# Minibinder variants against an AbaSI family restriction endonuclease

The target was an AbaSI family restriction endonuclease from Morganellaceae.

Target sequence: MSKDDYILRALSKISHKRWEHYIINRIFHRLNDPDLEFVCQQCIRKEGHSGKIYLADLLFPQLKLYLEIDEAHHDSDEAKMADGIRRLDIMEATGFIEKRIPANNTTLDKINHLVDEFILLVRDRKAQQEVK

Starting binder: SKKEKIFLIVLSIFQKALEIVDDYFDVLQKEARRLRKLAKKFFKAYKDPNASSEELEEHKEELKKLKEEIQKKVKEEIEKNQ

Co-folded model of the target and the binder:
Amino acid sequence: MSKDDYILRALSKISHKRWEHYIINRIFHRLNDPDLEFVCQQCIRKEGHSGKIYLADLLFPQLKLYLEIDEAHHDSDEAKMADGIRRLDIMEATGFIEKRIPANNTTLDKINHLVDEFILLVRDRKAQQEVK
Amino acid sequence: SKKEKIFLIVLSIFQKALEIVDDYFDVLQKEARRLRKLAKKFFKAYKDPNASSEELEEHKEELKKLKEEIQKKVKEEIEKNQ
Repeated sequence: MSKDDYILRALSKISHKRWEHYIINRIFHRLNDPDLEFVCQQCIRKEGHSGKIYLADLLFPQLKLYLEIDEAHHDSDEAKMADGIRRLDIMEATGFIEKRIPANNTTLDKINHLVDEFILLVRDRKAQQEVK
Repeated sequence: SKKEKIFLIVLSIFQKALEIVDDYFDVLQKEARRLRKLAKKFFKAYKDPNASSEELEEHKEELKKLKEEIQKKVKEEIEKNQ
């Protein structure tokens, strides 16, 4: 059993969203930036609430950026159209940009690569806002 | 069906345009607003049982033209920075 397999089995006992917990923790540790505000939307769930649209898995309000960790296999073609319109609605209303990490049928190496790319985007976006 | 075939073509056009808007949002804000309006117009017409296939084709052509404008603007932006 590889170290990666062991880590994944341990994490599956903690959360029904296997990769989300790992990805968020890796982002927090590797960013290591006390000046960045993070908002985790895990506590806002569709079940048990009155069907409102929830914010993404990780939000950076200072950067107008949010991350969705996508574990879904398939959306219908109509749902894909509606999702794209929702993203444009959010962009128009707030200026927030969505980034996604696909976490369906993936490996730890692929996840680490995508997270590291996202971290670079976060750092670049922060640097752009500090330069006027 | 004919309307479903038009929808799939429009979805492909829309997804390509949206990917470019995501990557170049800082320079494509006006185009993103236009893309939002045209996508909503098409989707509303698609869900309207009274809308004709010809009406859907007209909306498709509008979206296709906007995607081409987006691609052209990004190409020009890349060339400026070389």

All structures and binding outcomes here were computed, not measured.

## Serine 12 to proline, aspartate 22 to asparagine

This pair of substitutions in helix 1 was predicted to improve binding. Asp22 had formed a salt bridge with target Arg87; neutral Asn22 instead lay against target Met91 and hydrogen-bonded to the Glu98 backbone. Position 12 made no lasting contact, so the asparagine was the likelier contributor, though it was not tested alone. The variant became the parent.

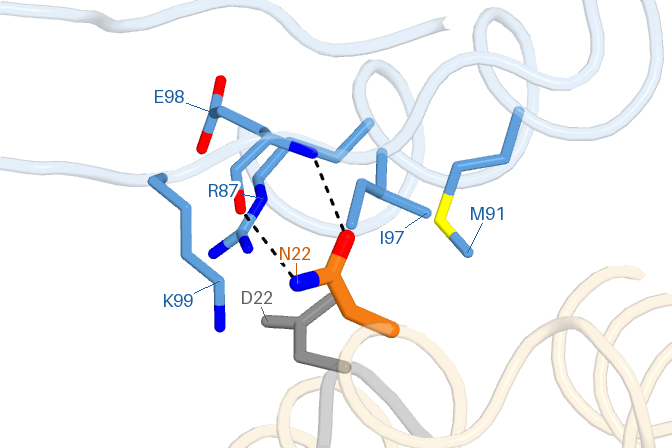
Aspartate 22 to asparagine near Arg87, Met91 and Glu98, with the old side chain gray, the new orange and target residues blue. Dashes in these pictures mark polar contacts in a single prediction; some don't hold up in repeat predictions, and the text doesn't count them.

## Arginine 33 to glutamine, arginine 36 to lysine

These helix 2 substitutions left predicted binding about level, and the parent stayed. Gln33 hydrogen-bonded to target Glu92, which the arginine had rested against. Lys36 kept the salt bridge to target Asp89 and added one to Glu92, preserving a positive charge beside this acidic patch.

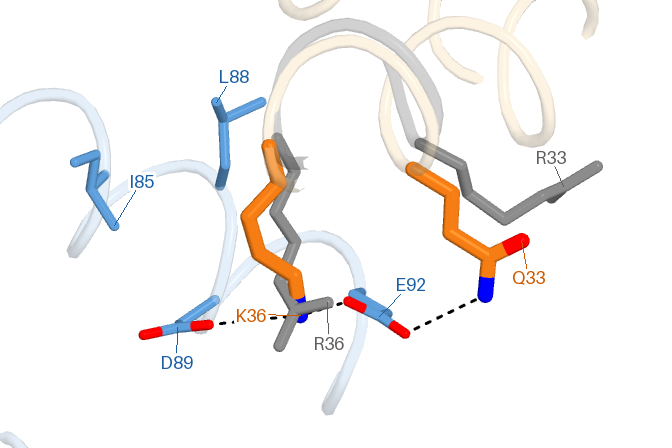
Arginine 33 to glutamine and arginine 36 to lysine, with target Asp89 and Glu92.

## Leucine 11 to lysine, asparagine 22 to proline, glutamine 71 to lysine

The variant ranked lower and was dropped. In helix 1, Lys11 formed a salt bridge with target Asp77 but gave up leucine's packing against Lys80 and Met81. Pro22, lacking a hydrogen-bond donor, lost the bond to the target backbone. Either loss could have mattered; position 71 in helix 3 stayed off the interface.

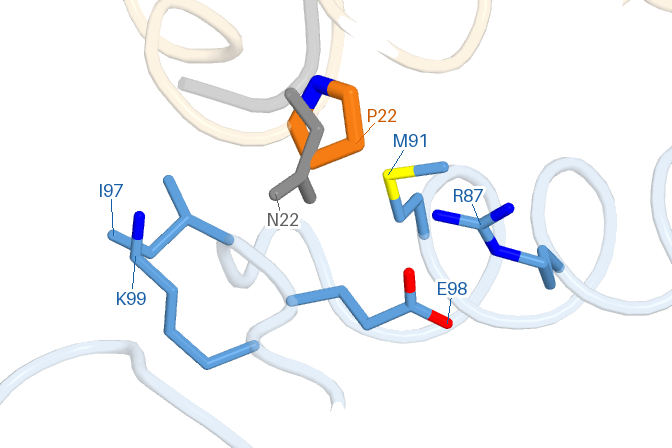
Asparagine 22 to proline, with target Met91 and Glu98.

## Lysine 2 to methionine, phenylalanine 25 to tyrosine, histidine 59 to methionine

Predicted binding was stronger, and this variant became the parent. Loop residue Tyr25 retained the ring's contacts with target Met91, Gly95 and Ile97, while its hydroxyl allowed a hydrogen bond to the Met91 backbone. That bond plausibly explained the gain, since neither new methionine engaged the target.

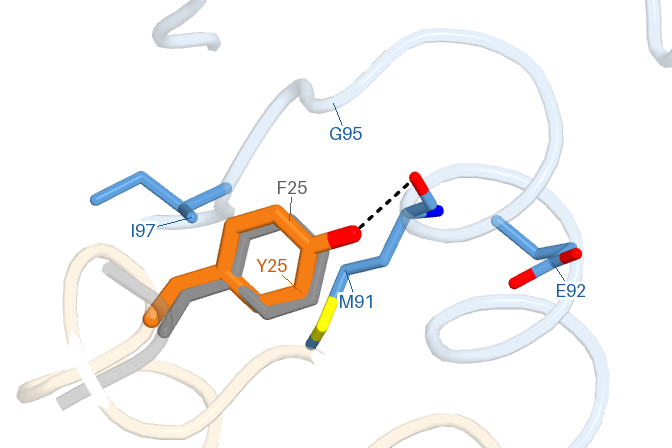
Phenylalanine 25 to tyrosine, with target Met91, Gly95 and Ile97.

## Phenylalanine 14 to lysine, alanine 32 to lysine, tyrosine 46 to phenylalanine

The variant ranked far lower and was discarded. No reliable bound arrangement emerged. In the parent, Phe14 of helix 1 covered target Met81, Gly84, Ile85 and Leu88, a nonpolar surface probably ill suited to a charge. In helix 2, Ala32 had only grazed target Leu88, and Tyr46 had met Glu78.

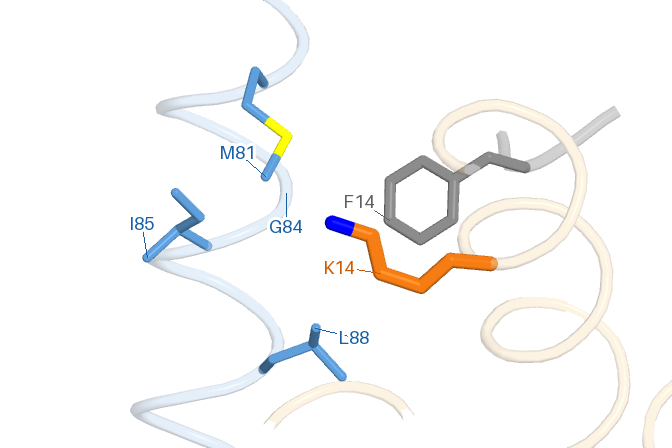
Phenylalanine 14 to lysine, with target Met81, Ile85 and Leu88.

## Alanine 39 to serine, alanine 51 to threonine

The ranking hardly moved, so the parent was kept. Ser39 in helix 2, nearly as small as alanine, still sat against target Ile85. Loop position 51 had no lasting contact either way.

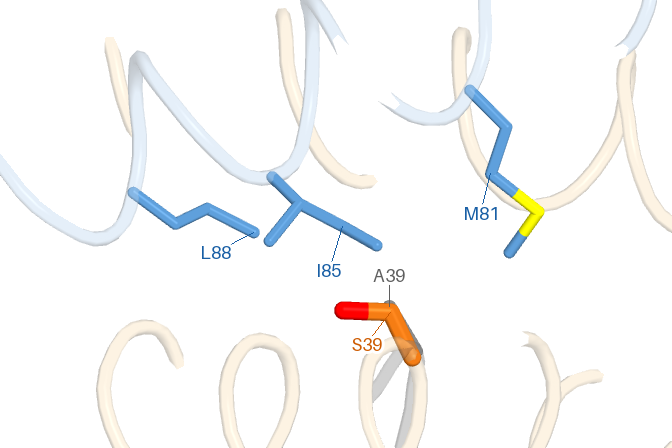
Alanine 39 to serine, with target Ile85.

## Phenylalanine 14 to leucine, phenylalanine 43 to serine

Predicted binding was essentially unchanged, and the parent stayed. Leu14 reached only target Met81. In helix 2, Phe43 had spanned target Glu78, Met81, Ala82 and Ile85, whereas serine merely brushed the patch. Binder Arg33 gained a salt bridge to target Glu92, but the contacts did not explain why so much packing was dispensable.

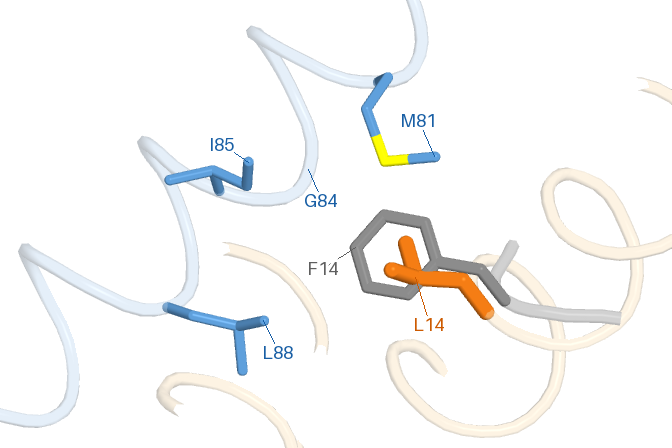
Phenylalanine 14 to leucine, with target Met81, Ile85 and Leu88.

## Glutamate 19 to aspartate, alanine 32 to lysine, arginine 36 to alanine

This was a poorer predicted binder and was set aside. Asp19 in helix 1 kept the salt bridge to target Arg87, and Lys32 made only glancing contacts. Ala36 still touched target Leu88 but lost Asp89 and Glu92, while binder Tyr25 lost its hold on target Met91. Removing the charge at 36 was one likely cost.

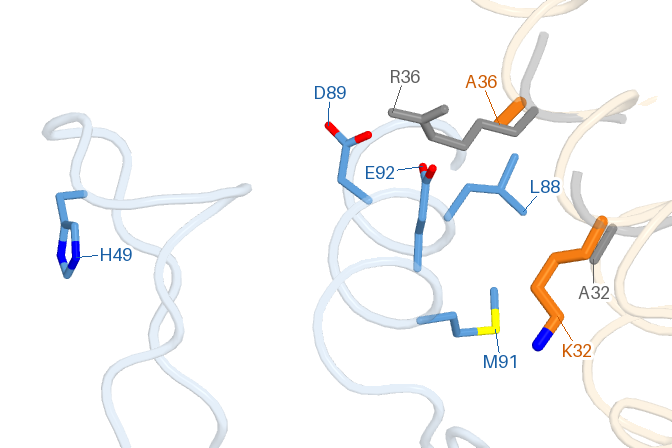
Arginine 36 to alanine and alanine 32 to lysine, with target Leu88, Asp89 and Glu92.

## Phenylalanine 7 to methionine, phenylalanine 14 to isoleucine

The variant ranked alongside the parent without replacing it. Met7 in helix 1 kept target Asp77 and Met81 but lost Glu78, and Ile14 retained only Met81. Neither ring appeared essential when nonpolar side chains took their places.

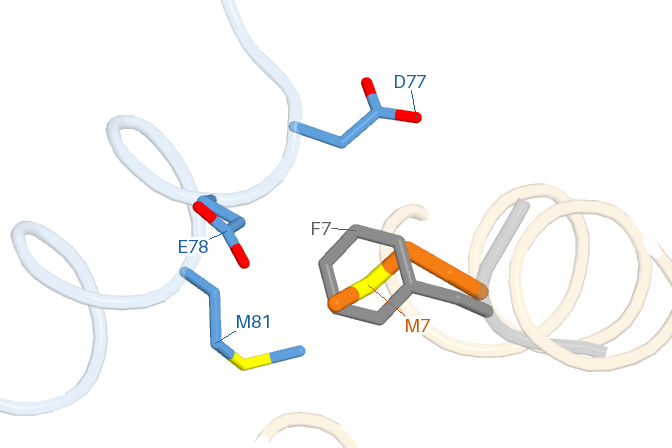
Phenylalanine 7 to methionine, with target Asp77, Glu78 and Met81.

## Phenylalanine 7 to tyrosine, asparagine 22 to tyrosine

Predicted binding was far weaker, and neither substitution was kept. Tyr7 added hydrogen bonds to the target backbone at Asp77 and Glu78. Tyr22 bonded to the backbone of target Arg87 instead of Glu98, while binder Glu19 lost its salt bridge and Tyr25 its hydrogen bond. The bulky ring at 22 may have disturbed these neighbours.

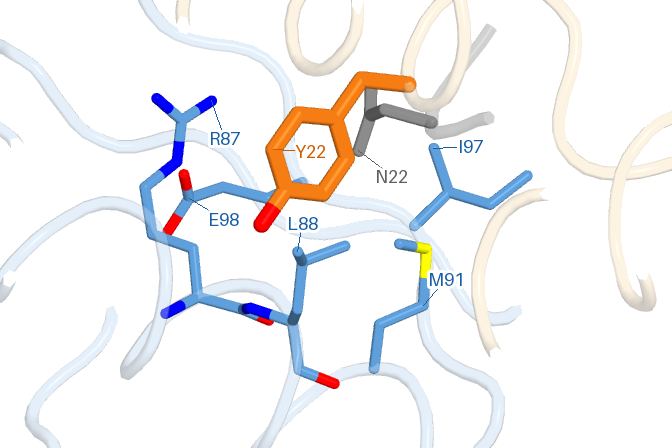
Asparagine 22 to tyrosine, with target Arg87, Met91 and Glu98.

## Phenylalanine 7 to tyrosine, leucine 11 to isoleucine, tyrosine 46 to phenylalanine

These substitutions made little difference to predicted binding and were not adopted. Tyr7 bonded to the backbone of target Asp77, Ile11 lost Met81, and Phe46 left Glu78, which paired with binder Lys47. Tolerance of Tyr7 here pointed to Tyr22 as the previous variant's problem.

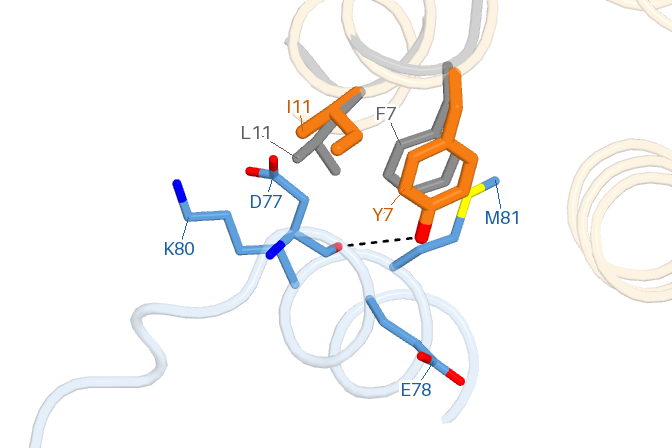
Phenylalanine 7 to tyrosine and leucine 11 to isoleucine, with target Asp77, Lys80 and Met81.

## Valine 21 to methionine, arginine 36 to lysine

The pair was predicted to impair binding and was dropped. Lys36 again bridged target Asp89 and Glu92, and Met21 in helix 1, like valine, only skimmed Leu88. However, binder Leu18 and Glu19 lost target Arg87, and Asn22 lost Met91. Since Lys36 had been tolerated earlier, the longer methionine may have unsettled this stretch.

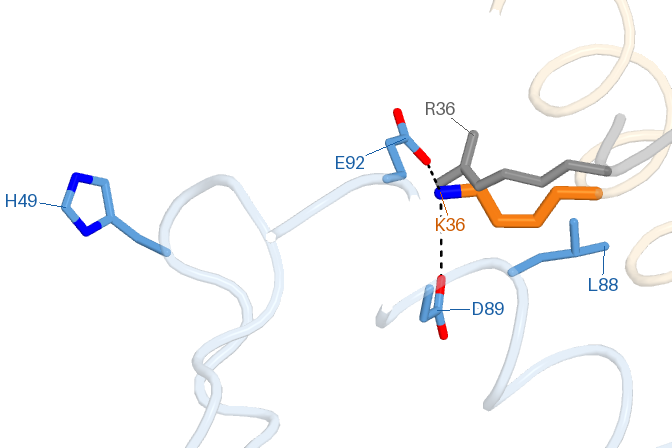
Arginine 36 to lysine, with target Leu88, Asp89 and Glu92.

## Phenylalanine 14 to lysine, arginine 33 to phenylalanine, leucine 35 to phenylalanine

This much poorer predicted binder could not be placed reliably on the target and was discarded. In the parent's helix 2, Arg33 had met target Glu92 and Leu35 had met Leu88. Both variants without a dependable complex carried Lys14, which implicated a charge on the nonpolar patch without isolating it.

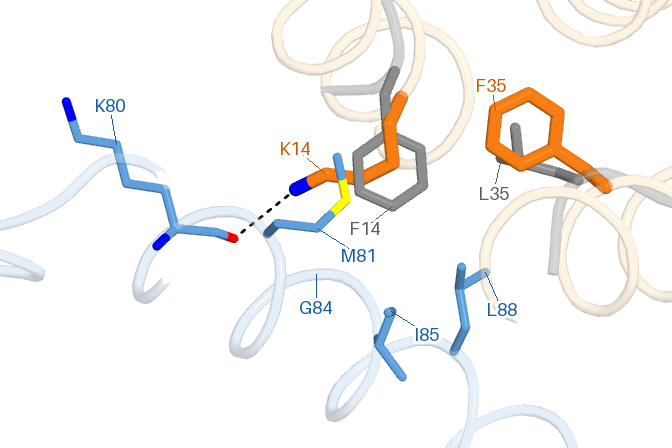
Phenylalanine 14 to lysine and leucine 35 to phenylalanine, with target Met81, Ile85 and Leu88.

## Phenylalanine 14 to serine, arginine 33 to asparagine, phenylalanine 43 to tyrosine

Predicted binding held roughly steady, and the parent remained. Ser14 only grazed target Met81, Asn33 still met Glu92, and Tyr43 kept most of phenylalanine's packing. New salt bridges from binder Asp23 and Lys47 may have compensated. Position 14 thus appeared to tolerate even a small polar residue, if uncharged.

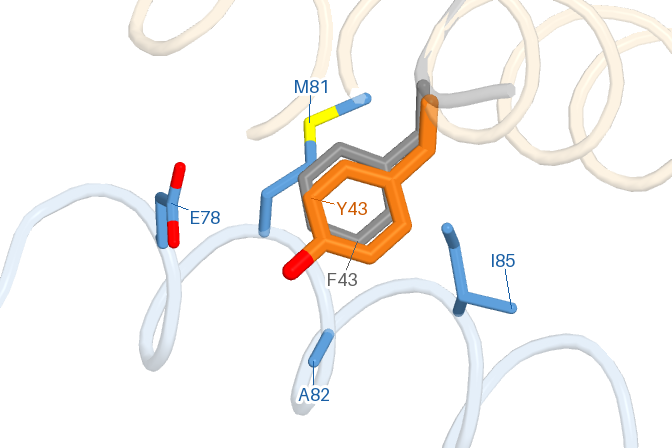
Phenylalanine 43 to tyrosine, with target Met81, Ala82 and Ile85.

## Valine 21 to isoleucine, asparagine 22 to phenylalanine, leucine 35 to valine

The variant ranked below the parent, which was retained. Phe22 lay against target Arg87, Met91 and Glu98 but could not donate asparagine's hydrogen bond. As with Tyr22, the Glu19 salt bridge and Tyr25 hydrogen bond disappeared, again suggesting crowding. Ile21 scarcely reached the target, and shorter Val35 nearly lost target Leu88.

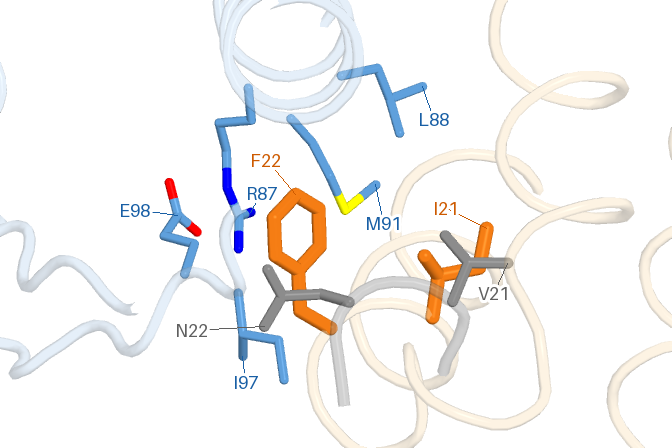
Asparagine 22 to phenylalanine and valine 21 to isoleucine, with target Arg87, Leu88 and Met91.

## Asparagine 22 to glutamine, arginine 36 to glutamine, phenylalanine 43 to leucine

Predicted binding fell sharply, and the variant was dropped. The longer Gln22 bonded to target Arg87 rather than the Glu98 backbone, and binder Glu19 lost its salt bridge. Gln36 reduced the charge pair with target Asp89 to a hydrogen bond, while Leu43 lost Glu78 and Met81. These costs could not be separated, and new salt bridges elsewhere did not offset them.

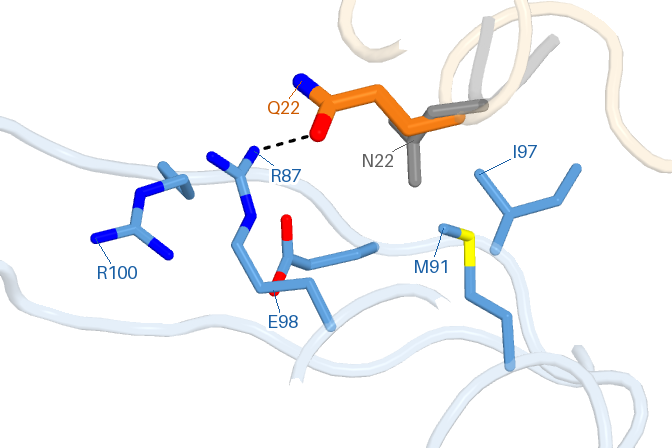
Asparagine 22 to glutamine, with target Arg87, Met91 and Glu98.

## Alanine 32 to phenylalanine, phenylalanine 43 to isoleucine

The variant ranked lower and was not kept. Phe32 gained packing against target Leu88, Met91 and Glu92, but Ile43 held only Ile85, and binder Arg33 and Tyr46 lost their contacts. Because serine had been tolerated at 43, lost packing there seemed an incomplete explanation.

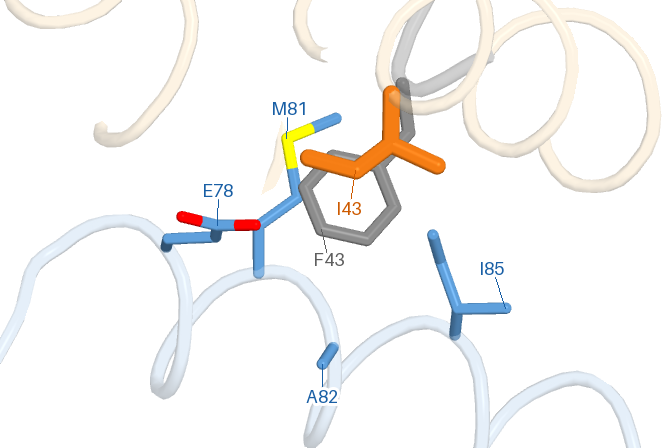
Phenylalanine 43 to isoleucine, with target Met81 and Ile85.

## What the predictions favored

The best design carried serine 12 to proline, aspartate 22 to asparagine, lysine 2 to methionine, phenylalanine 25 to tyrosine and histidine 59 to methionine. It ranked far above the start, with a confidently predicted interface.

Final binder: SMKEKIFLIVLPIFQKALEIVNDYYDVLQKEARRLRKLAKKFFKAYKDPNASSEELEEMKEELKKLKEEIQKKVKEEIEKNQ

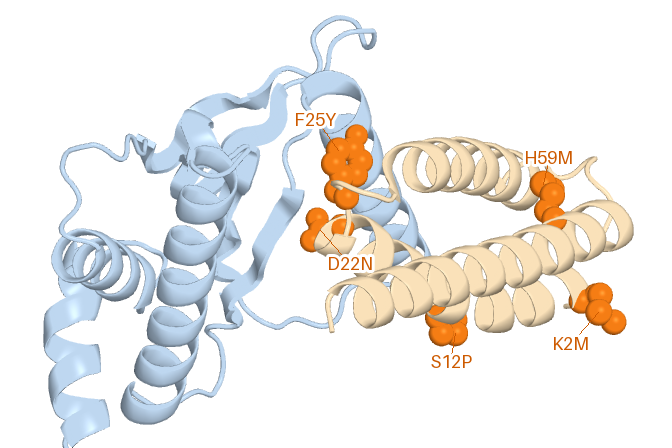
The final complex, with the target pale blue, the binder pale orange and side chains differing from the start as orange spheres.

The predictions favored a largely nonpolar binder face, formed by Phe7, Leu11, Phe14, Leu18, Leu35, Ala39 and Phe43, along the target helix bearing Met81, Ile85 and Leu88. Charged residues flanked it: binder Glu19 paired with target Arg87, and binder Arg36 and Lys40 with Asp89. Binder Asn22 and Tyr25 combined packing with hydrogen bonds to the target backbone at Glu98 and Met91.

Positions 7, 14, 33 and 43 accepted several uncharged replacements, whereas every variant that replaced Asn22 ranked lower. Although each substitution came with others, the predictions argued for keeping that compact amide, and against lysine at 11 or 14, larger side chains at 21 or 32, and loss of the positive charge at 36.